# Side-chain swaps in a minibinder against a BrnT family toxin

The target is a BrnT family toxin from Actinomycetes.

Target sequence: MGYEWAPSLLDKLAGIEAYEVRQVLEEKRPRLPRPAVGGDGVQVLTVWGRTRAGRRLIVVLRPTDNDLDWLIVGAREMTADQAAEYDRWEADRG

Starting binder sequence: MKKEKIELAKKLLFAIAWLYMILEFDDPSEKQEKGKNFLKEMASKIIRFLKDGDVEIDIDEEKFKEVFKDLPKEELKKILKVYKKLKKLQEQ

The two are predicted to dock like this:
């Protein structure tokens, strides 16, 4: 499973570093994959997770045409409500 | 045949990719690896259909239900509904 950056996304990541996105996607901390609908009505996959420093991010993915590879199309910090939901999910793992 | 089949195949591929991520993020096990291999086979057929259009997409529904028996039933039904609709269109 591989990840590719959407064109020009790195220029649009306000306050989030590329290495933080990779930490969420590729390191073995709890990760919650959830389907969602983007602003254009297109289905996306979100990955909710923590960076190594504990920062709560939602990474937005679209499938590519290859071997279940993913295109990274966005990333943002969780809102307070999202963080509360994620923390409950993370605490209930077990 | 056309736009509707393509859209349903893309929906199905998305669902397969999502289920693959669920398994990939879970702890390693023999059951997990068998499920991932099953999903890769399904995805391969869908990708070939999207490229060539002459490939029948044929999913072992009983194996799918067994592999994902712990998935919420509503999610399982949504995925199988997309597959069945696509299958119906292929038979025309």
């Amino acid at each position: 499973m591989g990840y590719e950056w959407a064109p020009s996304l790195l220029d649009k990541l306000a306050g989030i570093e590329a290495y933080e996105v990779r930490q969420v996607l590729e390191e073995k901390r709890p990760r919650l994959p959830r389907p969602a609908v983007g602003g254009d009505g297109v289905q996306v996959l979100t990955v909710w997770g923590r960076t190594r420093a504990g920062r709560r991010l939602i990474v937005v993915l679209r499938p590519t045409d290859n071997d279940l590879d993913w295109l990274i199309v966005g990333a943002r910090e969780m809102t307070a409500d999202q963080a509360a939901e994620y923390d409950r999910w993370e605490a209930d793992r077990g | 045949m056309k736009k509707e089949k393509i859209e349903l195949a893309k929906k199905l591929l998305f669902a397969i990719a999502w289920l693959y991520m669920i398994l990939e993020f879970d702890d390693p096990s023999e059951k997990q690896e068998k499920g991932k291999n099953f999903l890769k086979e399904m995805a391969s057929k869908i990708i070939r259909f999207l490229k060539d259009g002459d490939v029948e997409i044929d999913i072992d529904e009983e194996k799918f239900k067994e592999v994902f028996k712990d998935l919420p039933k509503e999610e399982l039904k949504k995925i199988l509904k997309v597959y069945k609709k696509l299958k119906k269109l292929q038979e025309q």

All structures and effects described here are a structural model's predictions, plausible but never checked by measurement.

## Candidate 1

In the binder's first helix, p.Phe25Leu replaced a ring that lay against target Arg31, Pro33 and Val47. Computed binding went down. The leucine still met Arg31 and Pro33 but lost Val47, so it was probably too short to fill the space the ring had occupied.

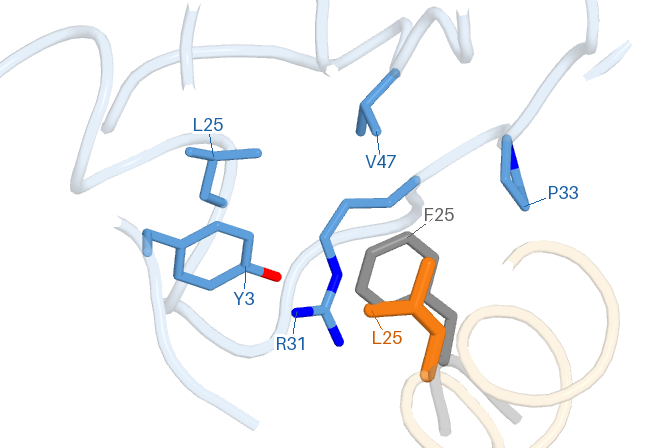
The p.Phe25Leu swap near target Arg31, Pro33 and Val47, with the old side chain gray, the new one orange and target residues blue. Throughout, dashed lines are the polar contacts of just the one model drawn; the description keeps to bonds found in a majority of the models.

## Candidate 2

The swap p.Phe14Tyr added a hydroxyl to a first-helix ring nestled among target Pro35, Gln43, Val44, Leu45 and Pro63. Predicted binding was reduced. The tyrosine hydrogen-bonded to the backbone of target Ala36 and Val44 but let go of Pro63. Satisfying the hydroxyl may have pulled the ring out of its best nonpolar fit.

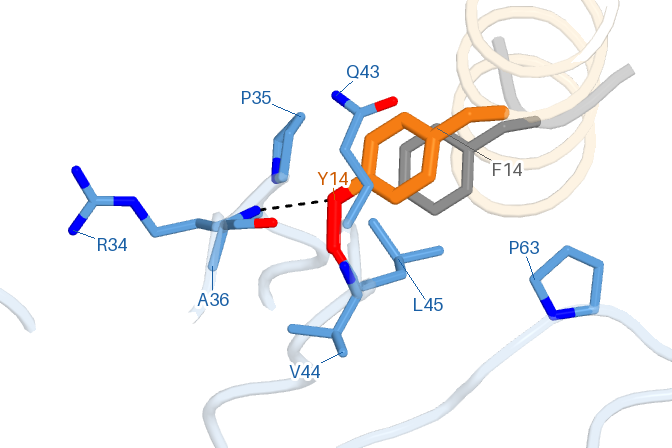
The p.Phe14Tyr swap among target Pro35, Ala36, Val44, Leu45 and Pro63.

## Candidate 3

On the binder's second helix, p.Ile47Tyr enlarged a residue that only grazed target Asp65 and Asp67. Predicted binding was essentially unchanged, and the starting design remained the running best. The tyrosine lay along the target's Asp65–Asp67 loop and hydrogen-bonded to the backbone of Asn66 and Leu68. On such a polar loop, these bonds may merely have replaced bonds to water.

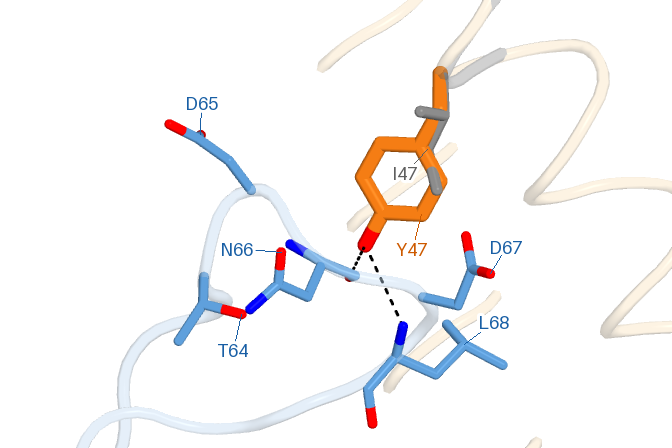
The p.Ile47Tyr swap beside target Asp65, Asn66, Asp67 and Leu68.

## Candidate 4

Binder Trp18, in the first helix, covered target Pro33, Pro35 and Leu45 and hydrogen-bonded to the Pro33 backbone. Replacing it, in p.Trp18Met, was expected to hurt. The methionine kept only Pro35, and binder Met21 also came away from Pro33, although binder Ile47 moved closer to target Asp65. Prolines stack well against aromatic rings, and a thin, flexible chain was probably a poor substitute.

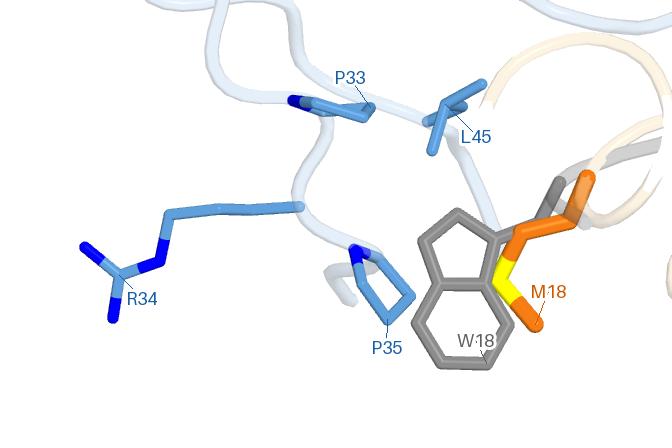
The p.Trp18Met swap near target Pro33, Pro35 and Leu45.

## Candidate 5

Next, p.Phe14Val/p.Ala17Val/p.Met21Arg changed a stripe along the first helix. Binder Phe14 had filled the pocket around target Leu45, Ala17 had sat against target Trp70, and Met21 had touched target Met1, Tyr3, Pro33, Leu45 and Trp70. Computed binding fell sharply, and the binder could no longer be placed reliably. Losing a ring and bringing a charge onto a greasy surface were both plausible causes, but could not be separated.

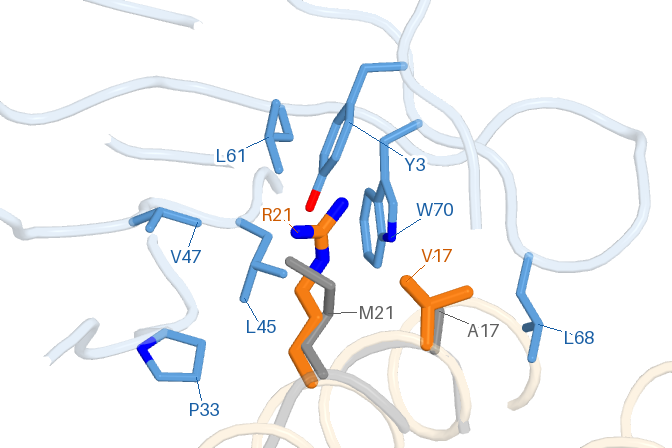
The p.Met21Arg and p.Ala17Val swaps, overlaid on the earlier design's pose, near target Tyr3, Leu45 and Trp70.

## Candidate 6

With p.Phe14Lys/p.Ala17Ser/p.Met21Gln, the same binder residues, which had faced the patch around target Leu45 and Trp70, all became polar. Predicted binding was greatly reduced, again without a trustworthy binding position. Together the swaps probably left too little nonpolar surface to match the target, though no single one could be blamed.

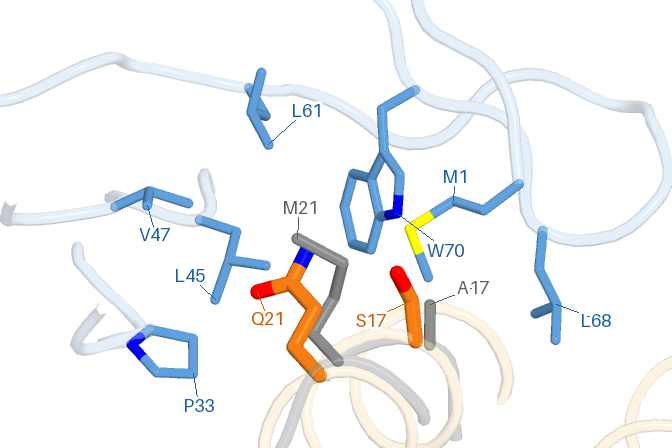
The p.Met21Gln and p.Ala17Ser swaps, overlaid on the earlier design's pose, near target Met1, Leu45 and Trp70.

## Candidate 7

The swap p.Phe25Tyr put a hydroxyl on the binder ring that touched target Arg31, Pro33 and Val47. It was expected to hurt badly. The model settled on no dependable arrangement, so there were no contacts to explain the size of the loss. One possibility was that the hydroxyl found neither room nor a partner near Val47.

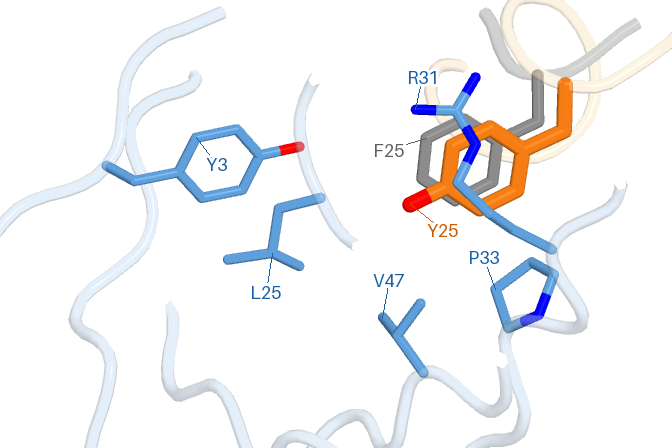
The p.Phe25Tyr swap near target Arg31, Pro33 and Val47.

## Candidate 8

In the second helix, p.Ala43Ile enlarged a small binder residue resting against target Leu68. Computed binding dropped. The isoleucine kept that contact and binder Lys40 joined it, so the contacts alone did not account for the result. A bulkier side chain may have held the helix slightly away from the target loop.

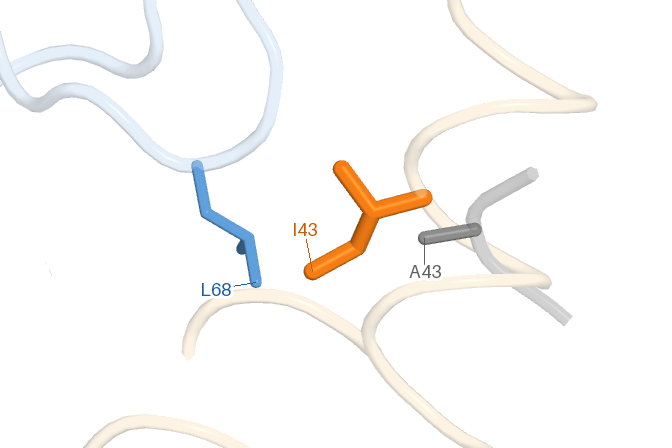
The p.Ala43Ile swap beside target Leu68.

## Candidate 9

The combination p.Ala17Val/p.Ile22Val/p.Ile47Phe altered the binder's contact with target Trp70, along with residues that brushed target Pro33 and the Asp65–Asp67 loop, respectively. Predicted binding was reduced. Val17 and Val22 touched much as their predecessors had, Phe47 leaned on target Asp67, and binder Lys40 reached target Leu68. Binder Phe14, however, lost target Pro63, suggesting a small shift that could not be traced to one swap.

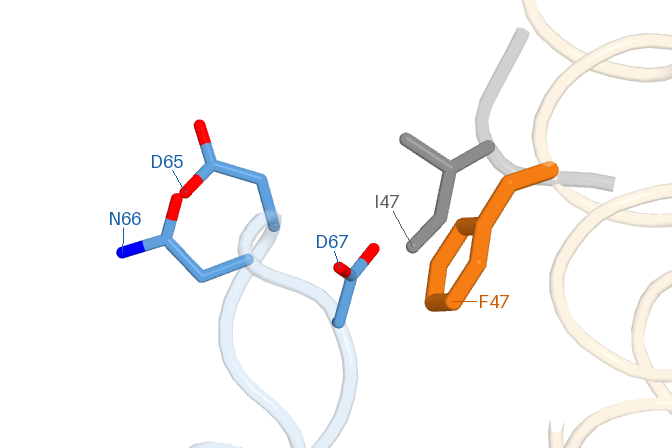
The p.Ile47Phe swap beside target Asp65, Asn66 and Asp67.

## Candidate 10

The swap p.Leu13Lys changed a first-helix residue that had no consistent contact with the target. Computed binding went up, and this became the running best. The lysine hydrogen-bonded to the backbone of target Thr64 and Asp67, while binder Phe14 gained target Trp70 and binder Met21 gained target Leu61. A long side chain ending in a positive charge suited this acidic loop, and fastening it there probably seated the helix more snugly.

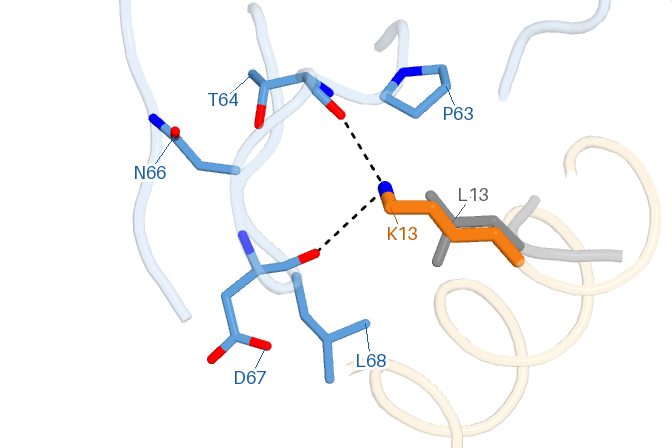
The p.Leu13Lys swap near target Pro63, Thr64, Asn66 and Asp67.

## Candidate 11

In p.Lys11Glu/p.Trp18Tyr/p.Met21Gln, the outgoing lysine had skimmed target Gln43, the tryptophan had covered the Pro33–Pro35 stretch, and the methionine had spanned target Met1, Pro33, Leu45, Leu61 and Trp70. Predicted binding was about unchanged, so the swaps were not kept. Glu11 remained marginal, and Tyr18 preserved the ring contacts without the backbone hydrogen bond. Gln21 lost Pro33 and Leu61 but hydrogen-bonded to target Tyr3 and Trp70, which may have compensated for its polarity.

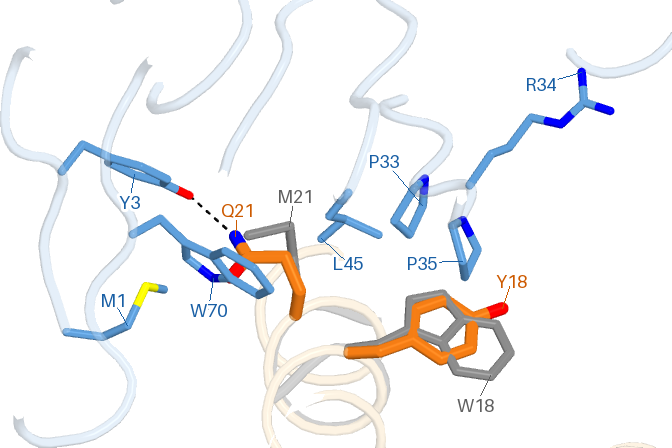
The p.Met21Gln and p.Trp18Tyr swaps near target Tyr3, Pro33, Pro35, Leu45 and Trp70.

## Candidate 12

The swap p.Phe14Met removed the binder ring that now touched target Pro35, Gln43, Val44, Leu45, Pro63 and Trp70. Computed binding went down steeply. The methionine missed Pro35 and Trp70, and binder Lys13 lost its bond to target Asp67. Being hydrophobic was apparently not enough, and the pocket seemed to need the breadth and rigidity of a ring.

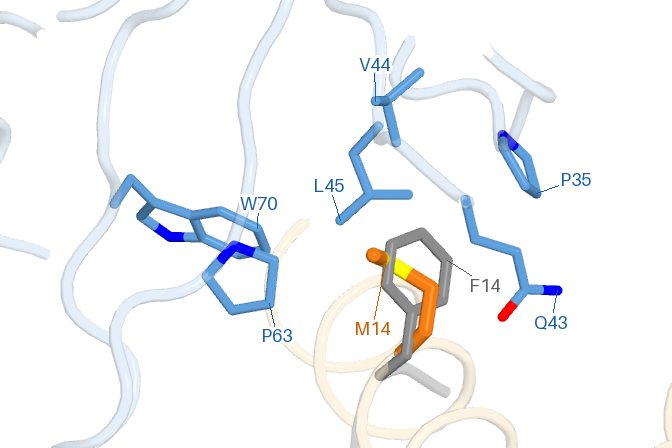
The p.Phe14Met swap among target Pro35, Val44, Leu45, Pro63 and Trp70.

## Candidate 13

The set p.Phe14Tyr/p.Ile16Leu/p.Phe25Asp changed that same ring, a binder residue glancing off target Leu68, and the ring against target Arg31, Pro33 and Val47. It was expected to hurt. Tyr14 bonded to the target Val44 backbone but lost Pro35, Leu16 stayed peripheral, and Asp25 formed a salt bridge with Arg31 while giving up Pro33 and Val47.

Nearby binder residues shifted too: Ala17 reached target Leu68, Met21 traded target Leu61 for Arg31 and Val47, and Trp18 lost its hydrogen bond. Overall, the new polar bonds apparently did not repay the lost packing.

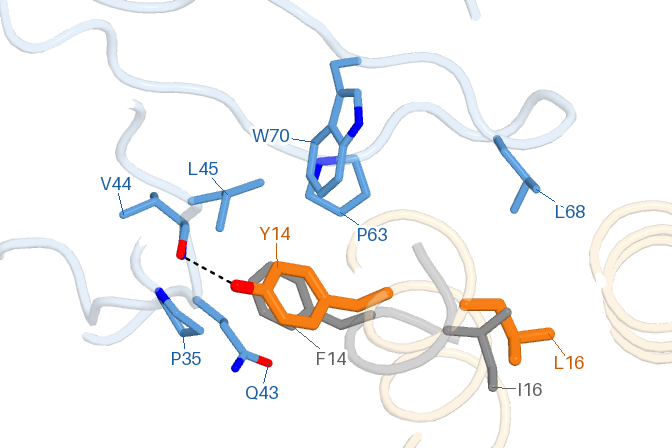
The p.Phe14Tyr and p.Ile16Leu swaps near target Pro35, Val44, Leu45 and Leu68.

## Candidate 14

With p.Ala15Leu/p.Trp18Tyr/p.Phe68Leu, the binder's ring over target Pro33, Pro35 and Leu45 changed together with first- and third-helix residues that lacked any lasting target contact. Predicted binding was improved, and all three swaps entered the running best.

Tyr18 covered the same target residues without the hydrogen bond, neither new leucine engaged the target, and binder Met21 exchanged target Leu61 for Val47. These contacts did not explain the gain. The leucines may have altered the binder's own packing, but no swap was tested alone.

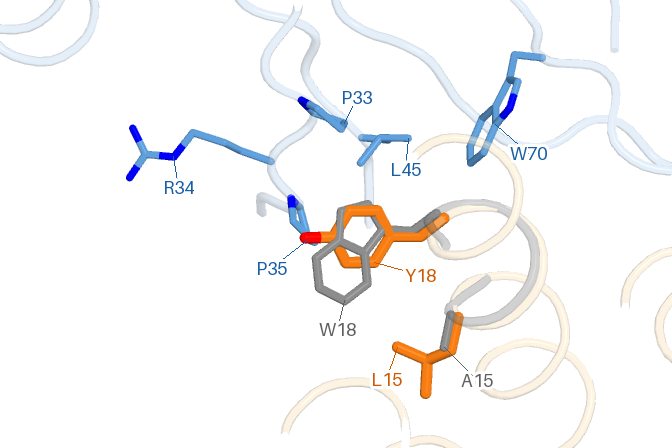
The p.Trp18Tyr and p.Ala15Leu swaps with target Pro33, Pro35, Leu45 and Trp70.

## Candidate 15

In the binder's third helix, p.Val67Lys placed a charge where the valine had made no regular target contact. Computed binding stayed roughly level, and the swap was dropped. The lysine was also clear of the target, which probably explained the indifference, although binder Met21 slipped off target Val47.

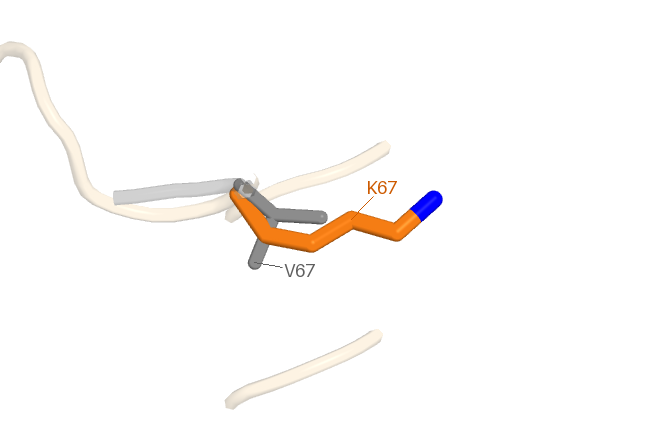
The p.Val67Lys swap, with no target residue close enough to be drawn.

## Candidate 16

The swaps p.Phe14Leu/p.Tyr20Gln/p.Phe25Gln removed binder rings from the pocket around target Leu45, from target Met1 and Leu68, and from target Arg31, Pro33 and Val47, respectively. Predicted binding was severely reduced, and the binder's placement became uncertain. The loss fitted the earlier sensitivity of both phenylalanines but said little about Tyr20 itself.

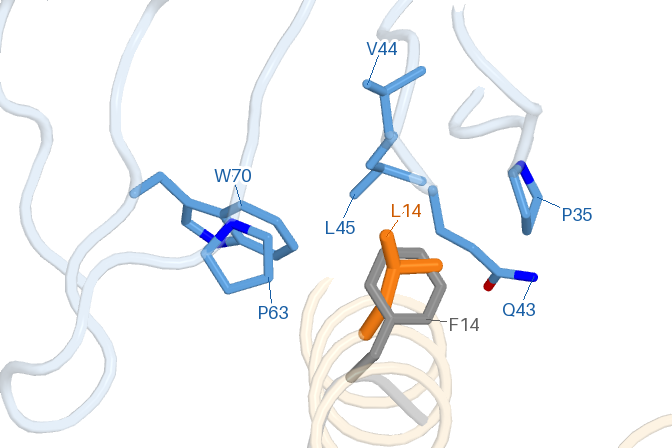
The p.Phe14Leu swap among target Pro35, Leu45, Pro63 and Trp70.

## Candidate 17

In p.Lys13Leu/p.Glu24Leu/p.Lys40Arg, the first residue had bonded to target Thr64 and Asp67, the second had rested on target Met1, and the third had lightly touched target Leu68. Computed binding went down. Leu13 only brushed Thr64, while Leu24 and Arg40 kept the old contacts. Binder Met21 gained target Tyr3 but lost Pro33 and Val47. Losing the Lys13 bonds was the likeliest cause, since introducing that lysine alone had been expected to help.

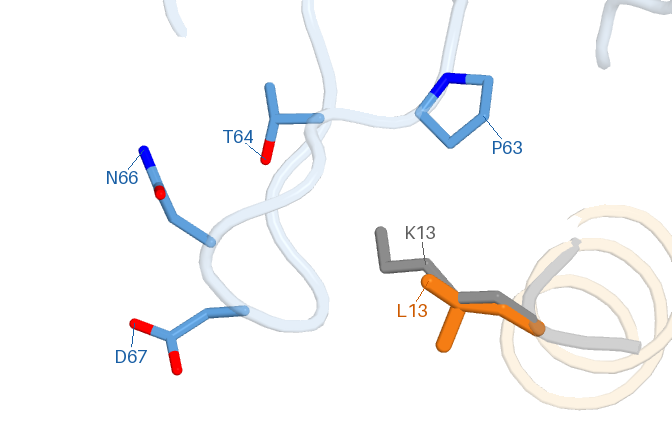
The p.Lys13Leu swap near target Pro63, Thr64, Asn66 and Asp67.

## Candidate 18

The swap p.Ala43Trp put the largest side chain where the binder's alanine had met target Leu68. This was expected to hurt. The tryptophan added target Asp67, but binder Lys13 exchanged its backbone bonds for a salt bridge with target Asp65, and binder Phe14 lost target Trp70. The bulk probably crowded the loop and disturbed the lysine's hold.

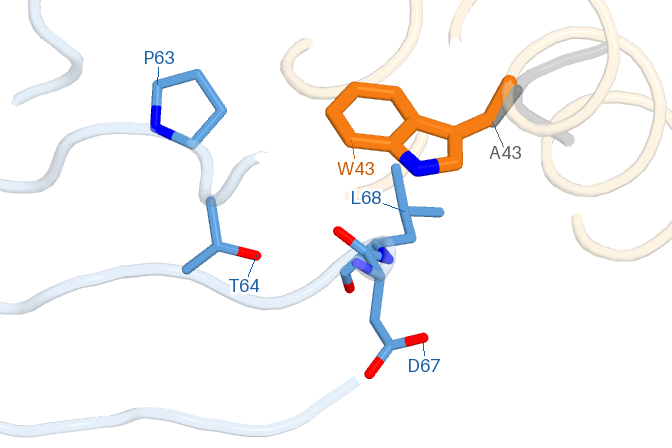
The p.Ala43Trp swap near target Thr64, Asp67 and Leu68.

## Candidate 19

The combination p.Met21Tyr/p.Phe25Asp/p.Ala43Val replaced the binder's methionine on target Met1, Pro33, Leu45, Val47 and Trp70, its ring beside target Arg31, and its alanine against target Leu68. Predicted binding was reduced. Tyr21 lost Val47, Asp25 made only a salt bridge to Arg31, and Val43 kept Leu68. Binder Lys13 also released target Asp67, and binder Tyr20 left target Met1. Uncovering Val47 probably contributed, though the swaps could not be judged separately.

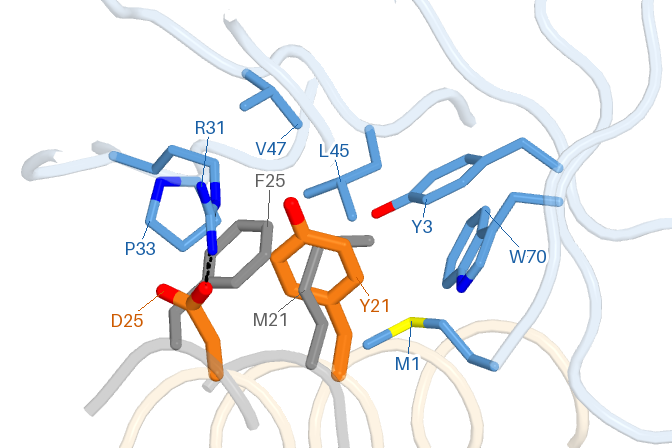
The p.Met21Tyr and p.Phe25Asp swaps near target Arg31, Pro33, Val47 and Trp70.

## The final design and the target's preferences

The best design overall was candidate 14, carrying p.Leu13Lys/p.Ala15Leu/p.Trp18Tyr/p.Phe68Leu. Its predicted binding was greatly improved over the start, and its interface was modelled with confidence.

Final binder sequence: MKKEKIELAKKLKFLIAYLYMILEFDDPSEKQEKGKNFLKEMASKIIRFLKDGDVEIDIDEEKFKEVLKDLPKEELKKILKVYKKLKKLQEQ

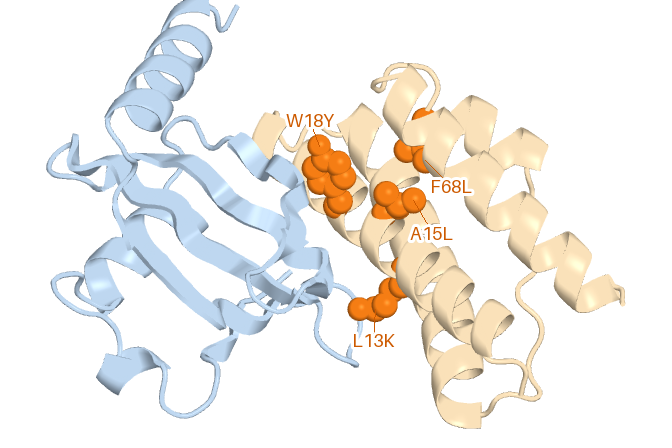
The whole final complex, with the target pale blue, the binder pale orange and side chains that differ from the start as orange spheres.

The predictions favored a largely nonpolar face on the binder's first helix, laid across the target's strands. Binder position 14 did best as phenylalanine, reaching from target Pro35 across Leu45 to Pro63 and Trp70, and position 25 as phenylalanine against target Arg31, Pro33 and Val47. Position 18 called for an aromatic ring over target Pro33 and Pro35, with its hydrogen bond apparently dispensable. Methionine suited position 21, although glutamine was tolerated in a variant where it found hydrogen-bond partners.

Around that core, the model favored lysine at binder position 13 to grip the backbone of the target's Thr64–Asp67 loop, and alanine at position 43 against target Leu68. Binder Ala17 against target Trp70, and Tyr20 and Glu24 against target Met1, were retained but never varied alone.

The predictions argued against shrinking or hydroxylating either interface phenylalanine, adding bulk at binder position 43, or making the central stripe wholly polar. Extra hydrogen bonds and salt bridges were generally not expected to help when they came at the cost of nonpolar packing.